How does a small protein hold on to a surface where greasy and charged groups lie side by side? Our target, a type II/IV secretion system protein from Sulfobacillus thermosulfidooxidans, or possibly one domain of it, posed that problem. Its site mixed aromatic rings, acids and arginines on helices with a loop bearing methionine and proline. A binder had to cover the nonpolar parts without stranding the polar ones.

The target sequence: MTTTVSLSMWDLVDQQILSAETAYRLVTHVRQHHRLLVTGSSGTGKTTLLRALLHESLMPDQSVVIVQPLNEWPSLPGARDLRITGPLTMSTLDLVQTISPDYVIIDHEGDGSEILHAVVHHPYPGLLMTWNTGIQRDPAILKAWDLVVRCSRDVHYRRTVEIIHDMAIDNL

The starting binder, a two-helix miniprotein of 68 residues: MSEEYEKALDKLEKILLKLFSESLFELRKAYAAAKGDKEAMKKVKKGMKEYQELQDKADEAMEELKKA

Target and binder were modelled together, so every structure and outcome here was a prediction rather than a measurement.

At the start, the binder's first helix ran from the target's Trp10, Ala20 and Tyr24, past Glu56, to the loop of Met59, Pro60 and Asp61. The second helix met that loop too, along with the target's Tyr24, Thr28 and Arg31. Each design was built on and compared with the reference, meaning the best design so far.

## Design 1: Gln52 to Met

Changing the binder's Gln52 to Met was predicted to be damaging. This second-helix residue lay against the target's Met59, and methionine did the same. Trading an amide for a nonpolar side chain might seem to suit such a neighbour, but it brought no new partner, and the contacts did not explain the decline.

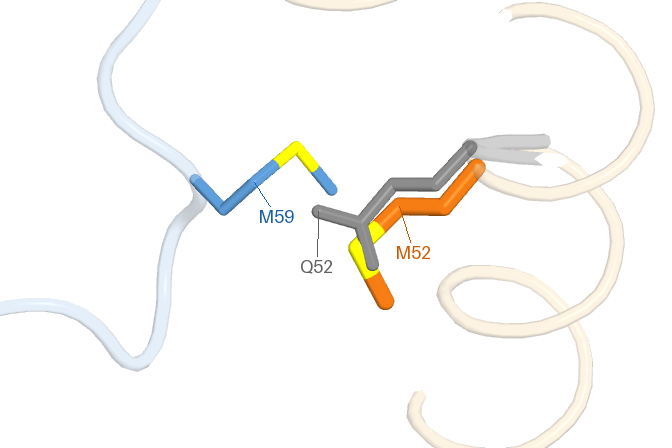
Gln52 to Met beside the target's Met59, with the old side chain gray, the new one orange and target residues blue. Throughout, dashed lines are the polar contacts of just the one model drawn; the text counts only contacts that most of the models share.

## Design 2: Glu13 to Leu, Ala58 to Glu

Together, Glu13 to Leu and Ala58 to Glu were far inferior by the score. In the first helix, Glu13 had rested on the target's Ala20, Glu21 and Tyr24 and hydrogen-bonded to the Glu21 backbone. In the second, Ala58 had only grazed that tyrosine. The variant could not be placed reliably on the target. Either larger nonpolar branching at 13 or a new charge at 58 might have been responsible.

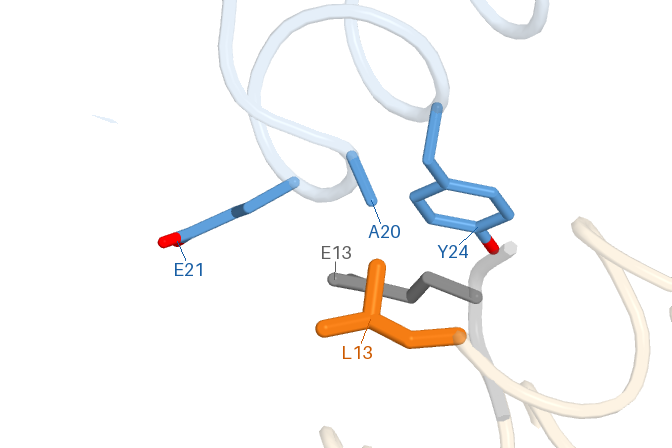
Glu13 to Leu, with the target's Ala20, Glu21 and Tyr24.

## Design 3: Gln52 to Thr

A threonine in place of the binder's Gln52 was predicted to be severely damaging. Where glutamine had reached the target's Met59, there was now no dependable pose to inspect. Threonine is shorter and branches near the backbone, which helices generally dislike, though that remained a guess at the cause.

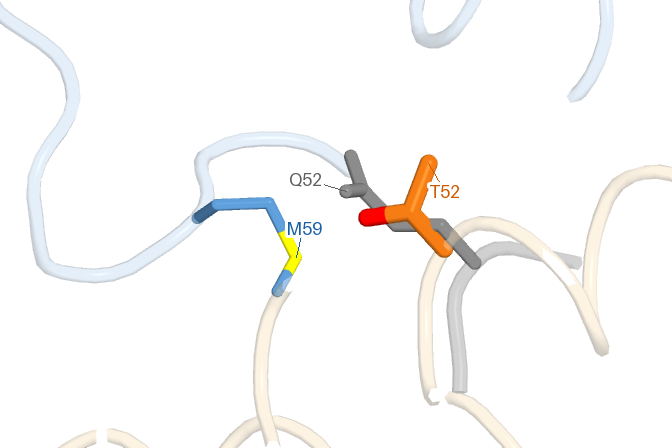
Gln52 to Thr next to the target's Met59.

## Design 4: Asp59 to Tyr

The substitution of the binder's Asp59 to Tyr was predicted to be tolerated, scoring about level with the reference. From the second helix, aspartate had hydrogen-bonded to the target's Tyr24, leaned on Tyr24 and Thr28, and formed a salt bridge with Arg31. Tyrosine kept only the packing against Tyr24.

The pose shifted as well. The binder's Leu17 gained the target's Trp10, Val13 and Ala20, while binder residues 13, 14 and 16 gave up contacts. New nonpolar packing may have offset the missing polar bonds, but with no net gain, Asp59 stayed.

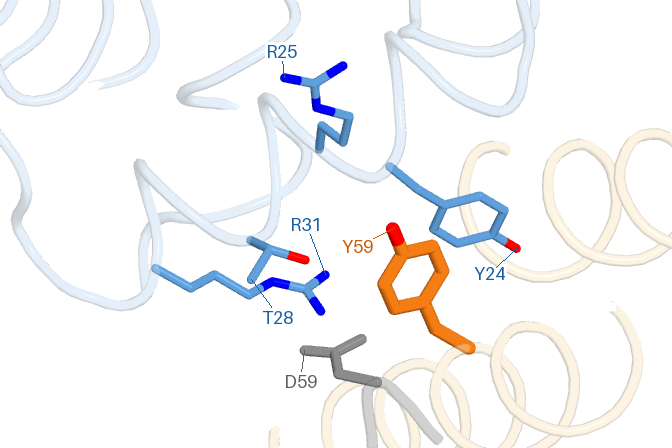
Asp59 to Tyr among the target's Tyr24, Arg25, Thr28 and Arg31.

## Design 5: Gln52 to Trp

With Gln52 changed to Trp, the binder was far inferior by the score. The glutamine's contact with the target's Met59 gave way to a complex too uncertain to read. Bulk alone could not account for the pattern here, since a small polar residue and a flexible nonpolar one had also fared poorly. Something particular to glutamine, perhaps its combination of reach and polarity, seemed to be favored.

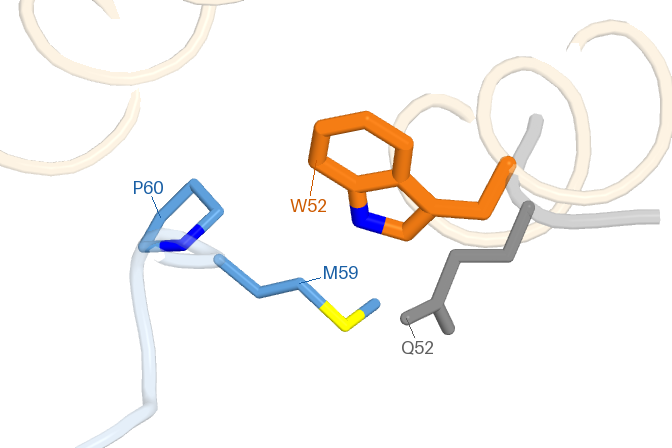
Gln52 to Trp near the target's Met59 and Pro60.

## Design 6: Leu24 to Val, Arg28 to Lys

Two first-helix substitutions, Leu24 to Val and Arg28 to Lys, were jointly predicted to be damaging. Leucine had spanned the target's Glu56, Ser57 and Met59, whereas the shorter valine reached only Glu56. Lysine preserved arginine's hydrogen bonds to the target backbone at His55 and Leu58. Farther off, the binder's Leu17 gained packing and its Glu13 lost most of its contacts. Valine's short reach was a plausible cause, although neither change was tested alone.

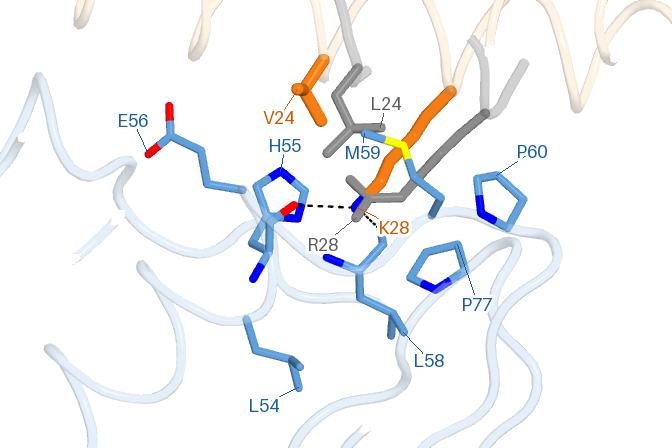
Leu24 to Val and Arg28 to Lys, with target residues including His55, Glu56, Leu58 and Met59.

## Design 7: Tyr5 to His, Leu27 to Ile

The pairing of Tyr5 to His with Leu27 to Ile was predicted to be advantageous. Binder position 5 made no lasting target contact with either side chain. Farther along the first helix, Leu27 had merely brushed the target's Met59 and Pro60, while isoleucine settled against Pro60. The binder's Tyr51 also gained Met59, though its Leu24 let go of Ser57.

A closer nonpolar fit around the loop could explain the gain, but a contribution from His5 could not be excluded. Both substitutions entered the reference.

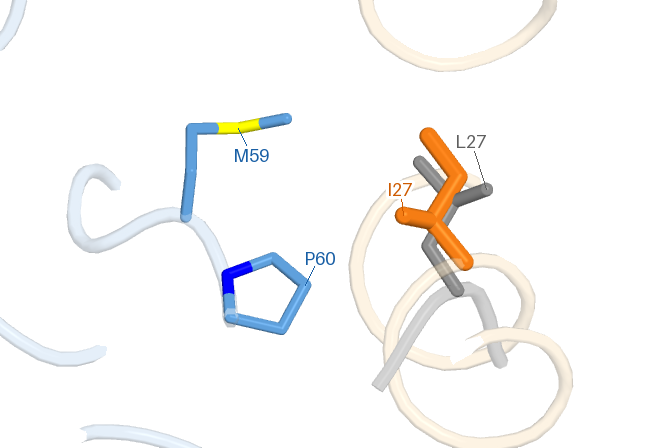
Leu27 to Ile beside the target's Met59 and Pro60.

## Design 8: Glu13 to Ala

Trimming the binder's Glu13 to Ala gave a design superior by the score. Alanine still touched the target's Ala20, Glu21 and Tyr24, but could not make glutamate's hydrogen bond to the Glu21 backbone. The binder's Asp10, one turn away, now bonded to the backbone of both Ala20 and Glu21 and rested on Ala20. The binder's Lys14 lost the target's Val13.

The small side chain probably made room for Asp10, and it also removed an acid from beside the target's Glu21. This design became the reference.

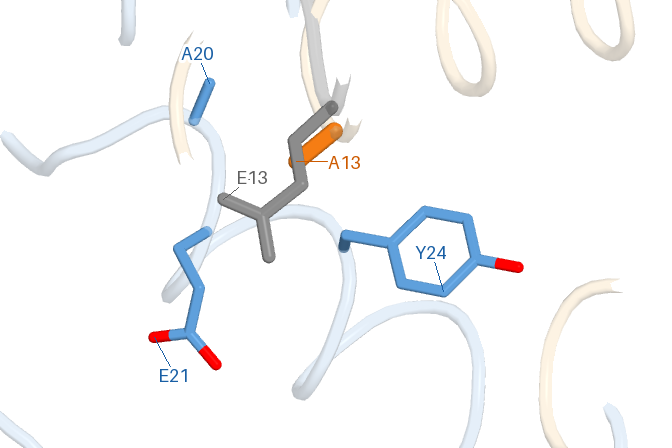
Glu13 to Ala against the target's Ala20, Glu21 and Tyr24.

## Design 9: Tyr51 to Glu, Gln55 to Asp

Introducing Tyr51 to Glu and Gln55 to Asp in the second helix was predicted to be strongly damaging. Tyr51 had lain on the target's Met59, and Gln55 on its Arg31. Both acids formed salt bridges with that arginine, and Glu51 still touched Met59.

Yet the binder's Asp10 lost its hold on the target's Ala20 and Glu21, even as Leu17 and Phe20 of the binder added packing. The new salt bridges may have drawn the binder away from a better arrangement, and crowding acids together may have carried its own cost.

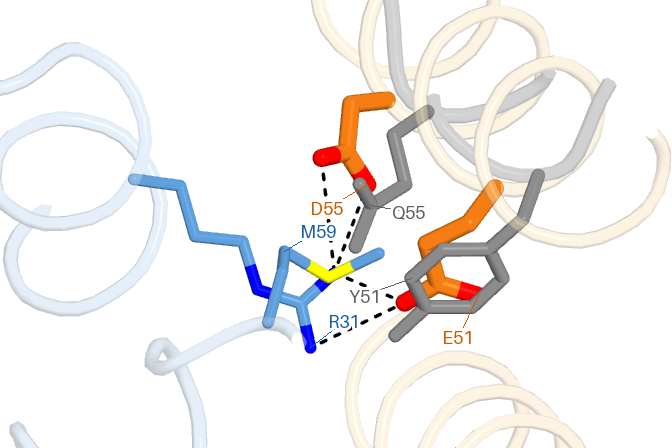
Tyr51 to Glu and Gln55 to Asp, with the target's Arg31 and Met59.

## Design 10: Glu6 to Ala

Near the start of the binder, Glu6 to Ala was predicted to be tolerated, with little change either way. Neither residue made steady contact with the target, so this charge appeared to matter little. The reference was unchanged.

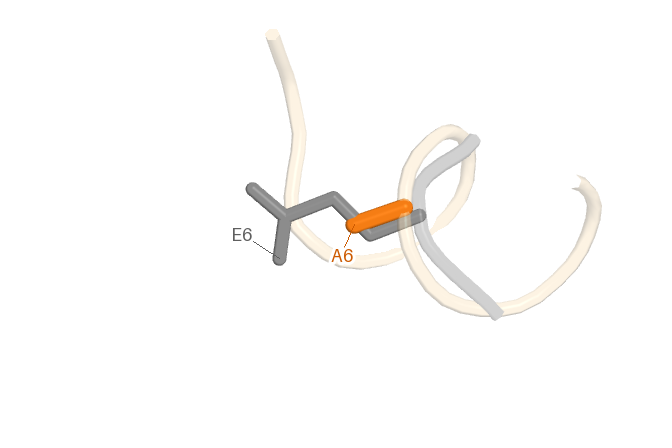
Glu6 to Ala, with no target residue near enough to be drawn.

## Design 11: Ala32 to Asn

Changing the binder's Ala32 to Asn left the design essentially even by the score. Alanine, late in the first helix, had no regular partner, and asparagine only skimmed the target's Gly78. So marginal a contact apparently added nothing, and it was not kept.

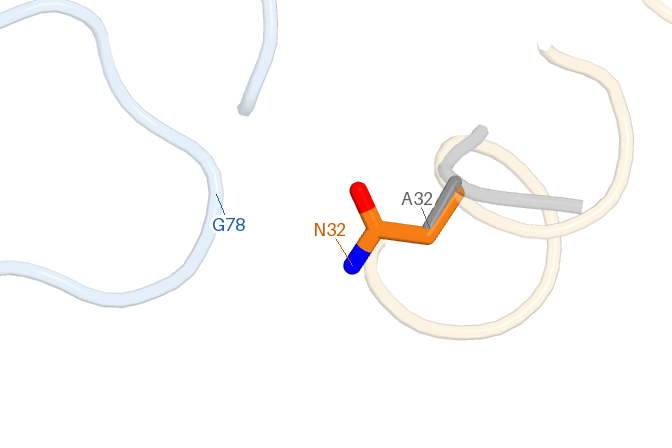
Ala32 to Asn near the target's Gly78.

## Design 12: Leu17 to Ile

The binder's Leu17 to Ile was likewise predicted to be tolerated. Both isomers covered the target's Ala20, Ala23 and Tyr24, although the binder's Ala13 slipped off Glu21. This nonpolar patch seemed to accept either branching pattern, and leucine remained.

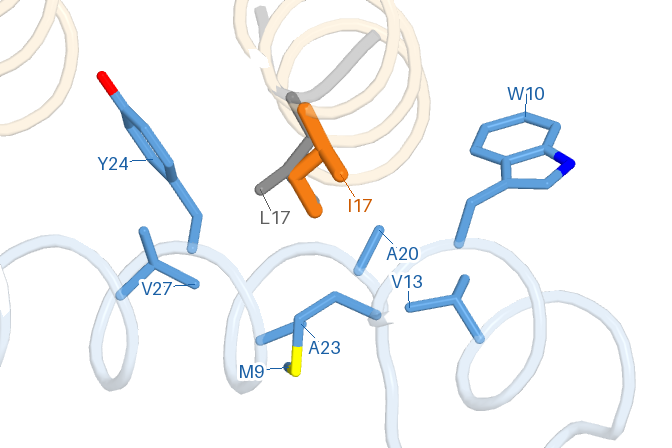
Leu17 to Ile, with target residues including Trp10, Ala20, Ala23 and Tyr24.

## Design 13: Leu24 to Ala, Tyr31 to Phe

Combining Leu24 to Ala with Tyr31 to Phe made the binder markedly inferior by the score. Alanine kept the target's Glu56 but, like valine earlier, fell short of Met59. Phenylalanine retained tyrosine's contacts with the target's Pro60 and Asp61 and added Gly78. Elsewhere, the binder's Arg28 lost Pro77, and its Asp59 parted from the target's Thr28. Shortening residue 24 again looked suspect, but the missing tyrosine hydroxyl could also have mattered.

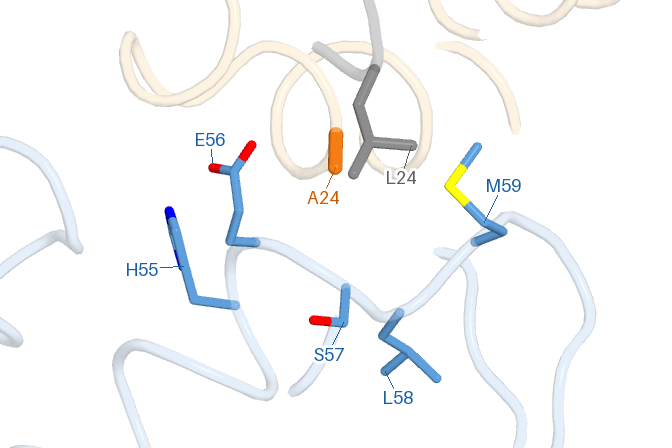
Leu24 to Ala facing the target's stretch from His55 to Met59.

## Design 14: Tyr31 to Leu

On its own, the binder's Tyr31 to Leu was predicted to be damaging. The ring had covered the target's Pro60 and Asp61, while leucine met only Pro60, which the binder's Arg28 also ceased to touch. Aromatic faces stack well on proline, and a smaller aliphatic group probably covered this loop less completely.

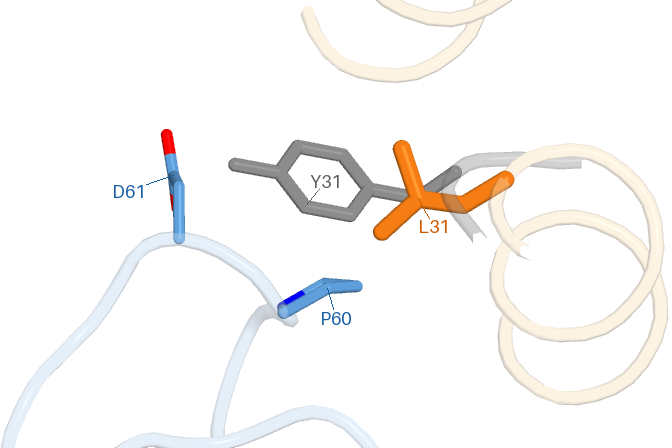
Tyr31 to Leu beside the target's Pro60 and Asp61.

## Design 15: Lys29 to Ile

For the binder's Lys29 to Ile, the prediction was heavily damaging. This first-helix lysine had no consistent target partner, yet the variant yielded no trustworthy pose. The contacts offered no explanation. A branched, greasy residue may have disturbed the binder's own helix or surface.

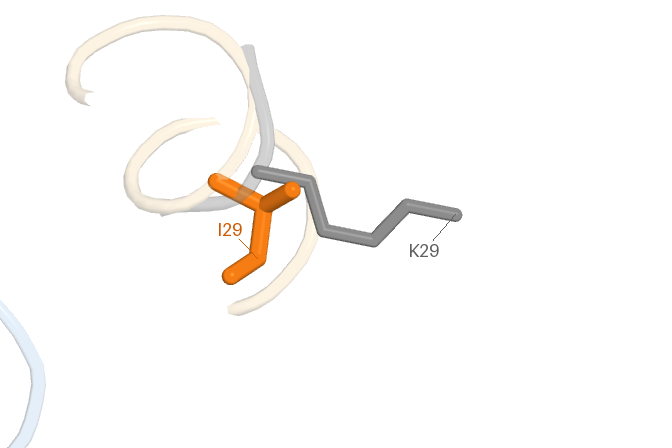
Lys29 to Ile, with the variant laid onto the earlier design's pose and no target residue close enough to be drawn.

## Design 16: Leu17 to Arg, Leu24 to Val

The design carrying Leu17 to Arg and Leu24 to Val was far inferior by the score. Arginine kept the target's Ala23 but left Ala20 and Tyr24 for Trp10, Val27 and a salt bridge with Glu56. Valine lost Met59 and only grazed the target's His55 and Glu56.

The binder's Ser21, Arg28 and Gln52 made new contacts, but its Asp10 again came away from the target's Ala20 and Glu21. The added polar bonds apparently could not repay these losses, whichever substitution caused them.

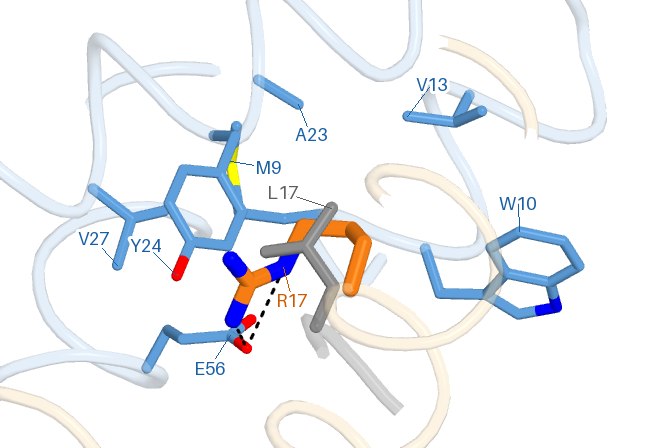
Leu17 to Arg, with target residues including Trp10, Ala23, Tyr24, Val27 and Glu56.

## What the predictions favored

The best design overall was Design 8, carrying Tyr5 to His, Glu13 to Ala and Leu27 to Ile. It was far superior to the start by the score, and its interface was modelled with confidence.

Its sequence: MSEEHEKALDKLAKILLKLFSESLFEIRKAYAAAKGDKEAMKKVKKGMKEYQELQDKADEAMEELKKA

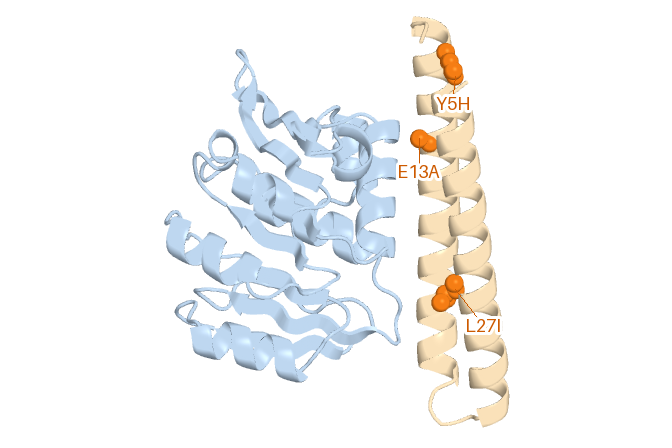
The final complex, with the target pale blue, the binder pale orange and the side chains that differ from the start as orange spheres.

Around the target's Ala20 and Tyr24, the predictions favored a small residue at binder position 13, Asp10 bonding to the target backbone, and leucine or isoleucine at 17. The binder's Leu16, Phe20 and Met62 completed the cover of Tyr24, and its Lys14 and Lys18 lay on Trp10, though none of these was varied.

At the target's Met59 and Pro60 loop, they favored nonpolar side chains with enough reach: the binder's Leu24, Ile27, Tyr31, Met48 and Tyr51. Polar support came from the binder's Ser21 to Glu56, Arg28 to the target backbone, and Asp59 to the target's Tyr24, Thr28 and Arg31, although tyrosine served about as well at 59.

The predictions argued against replacing the binder's Gln52, putting isoleucine at 29 or leucine at 31, and shortening Leu24, though that last change was never tested alone. Above all, they did not reward extra salt bridges that came at the expense of the existing packing and backbone hydrogen bonds.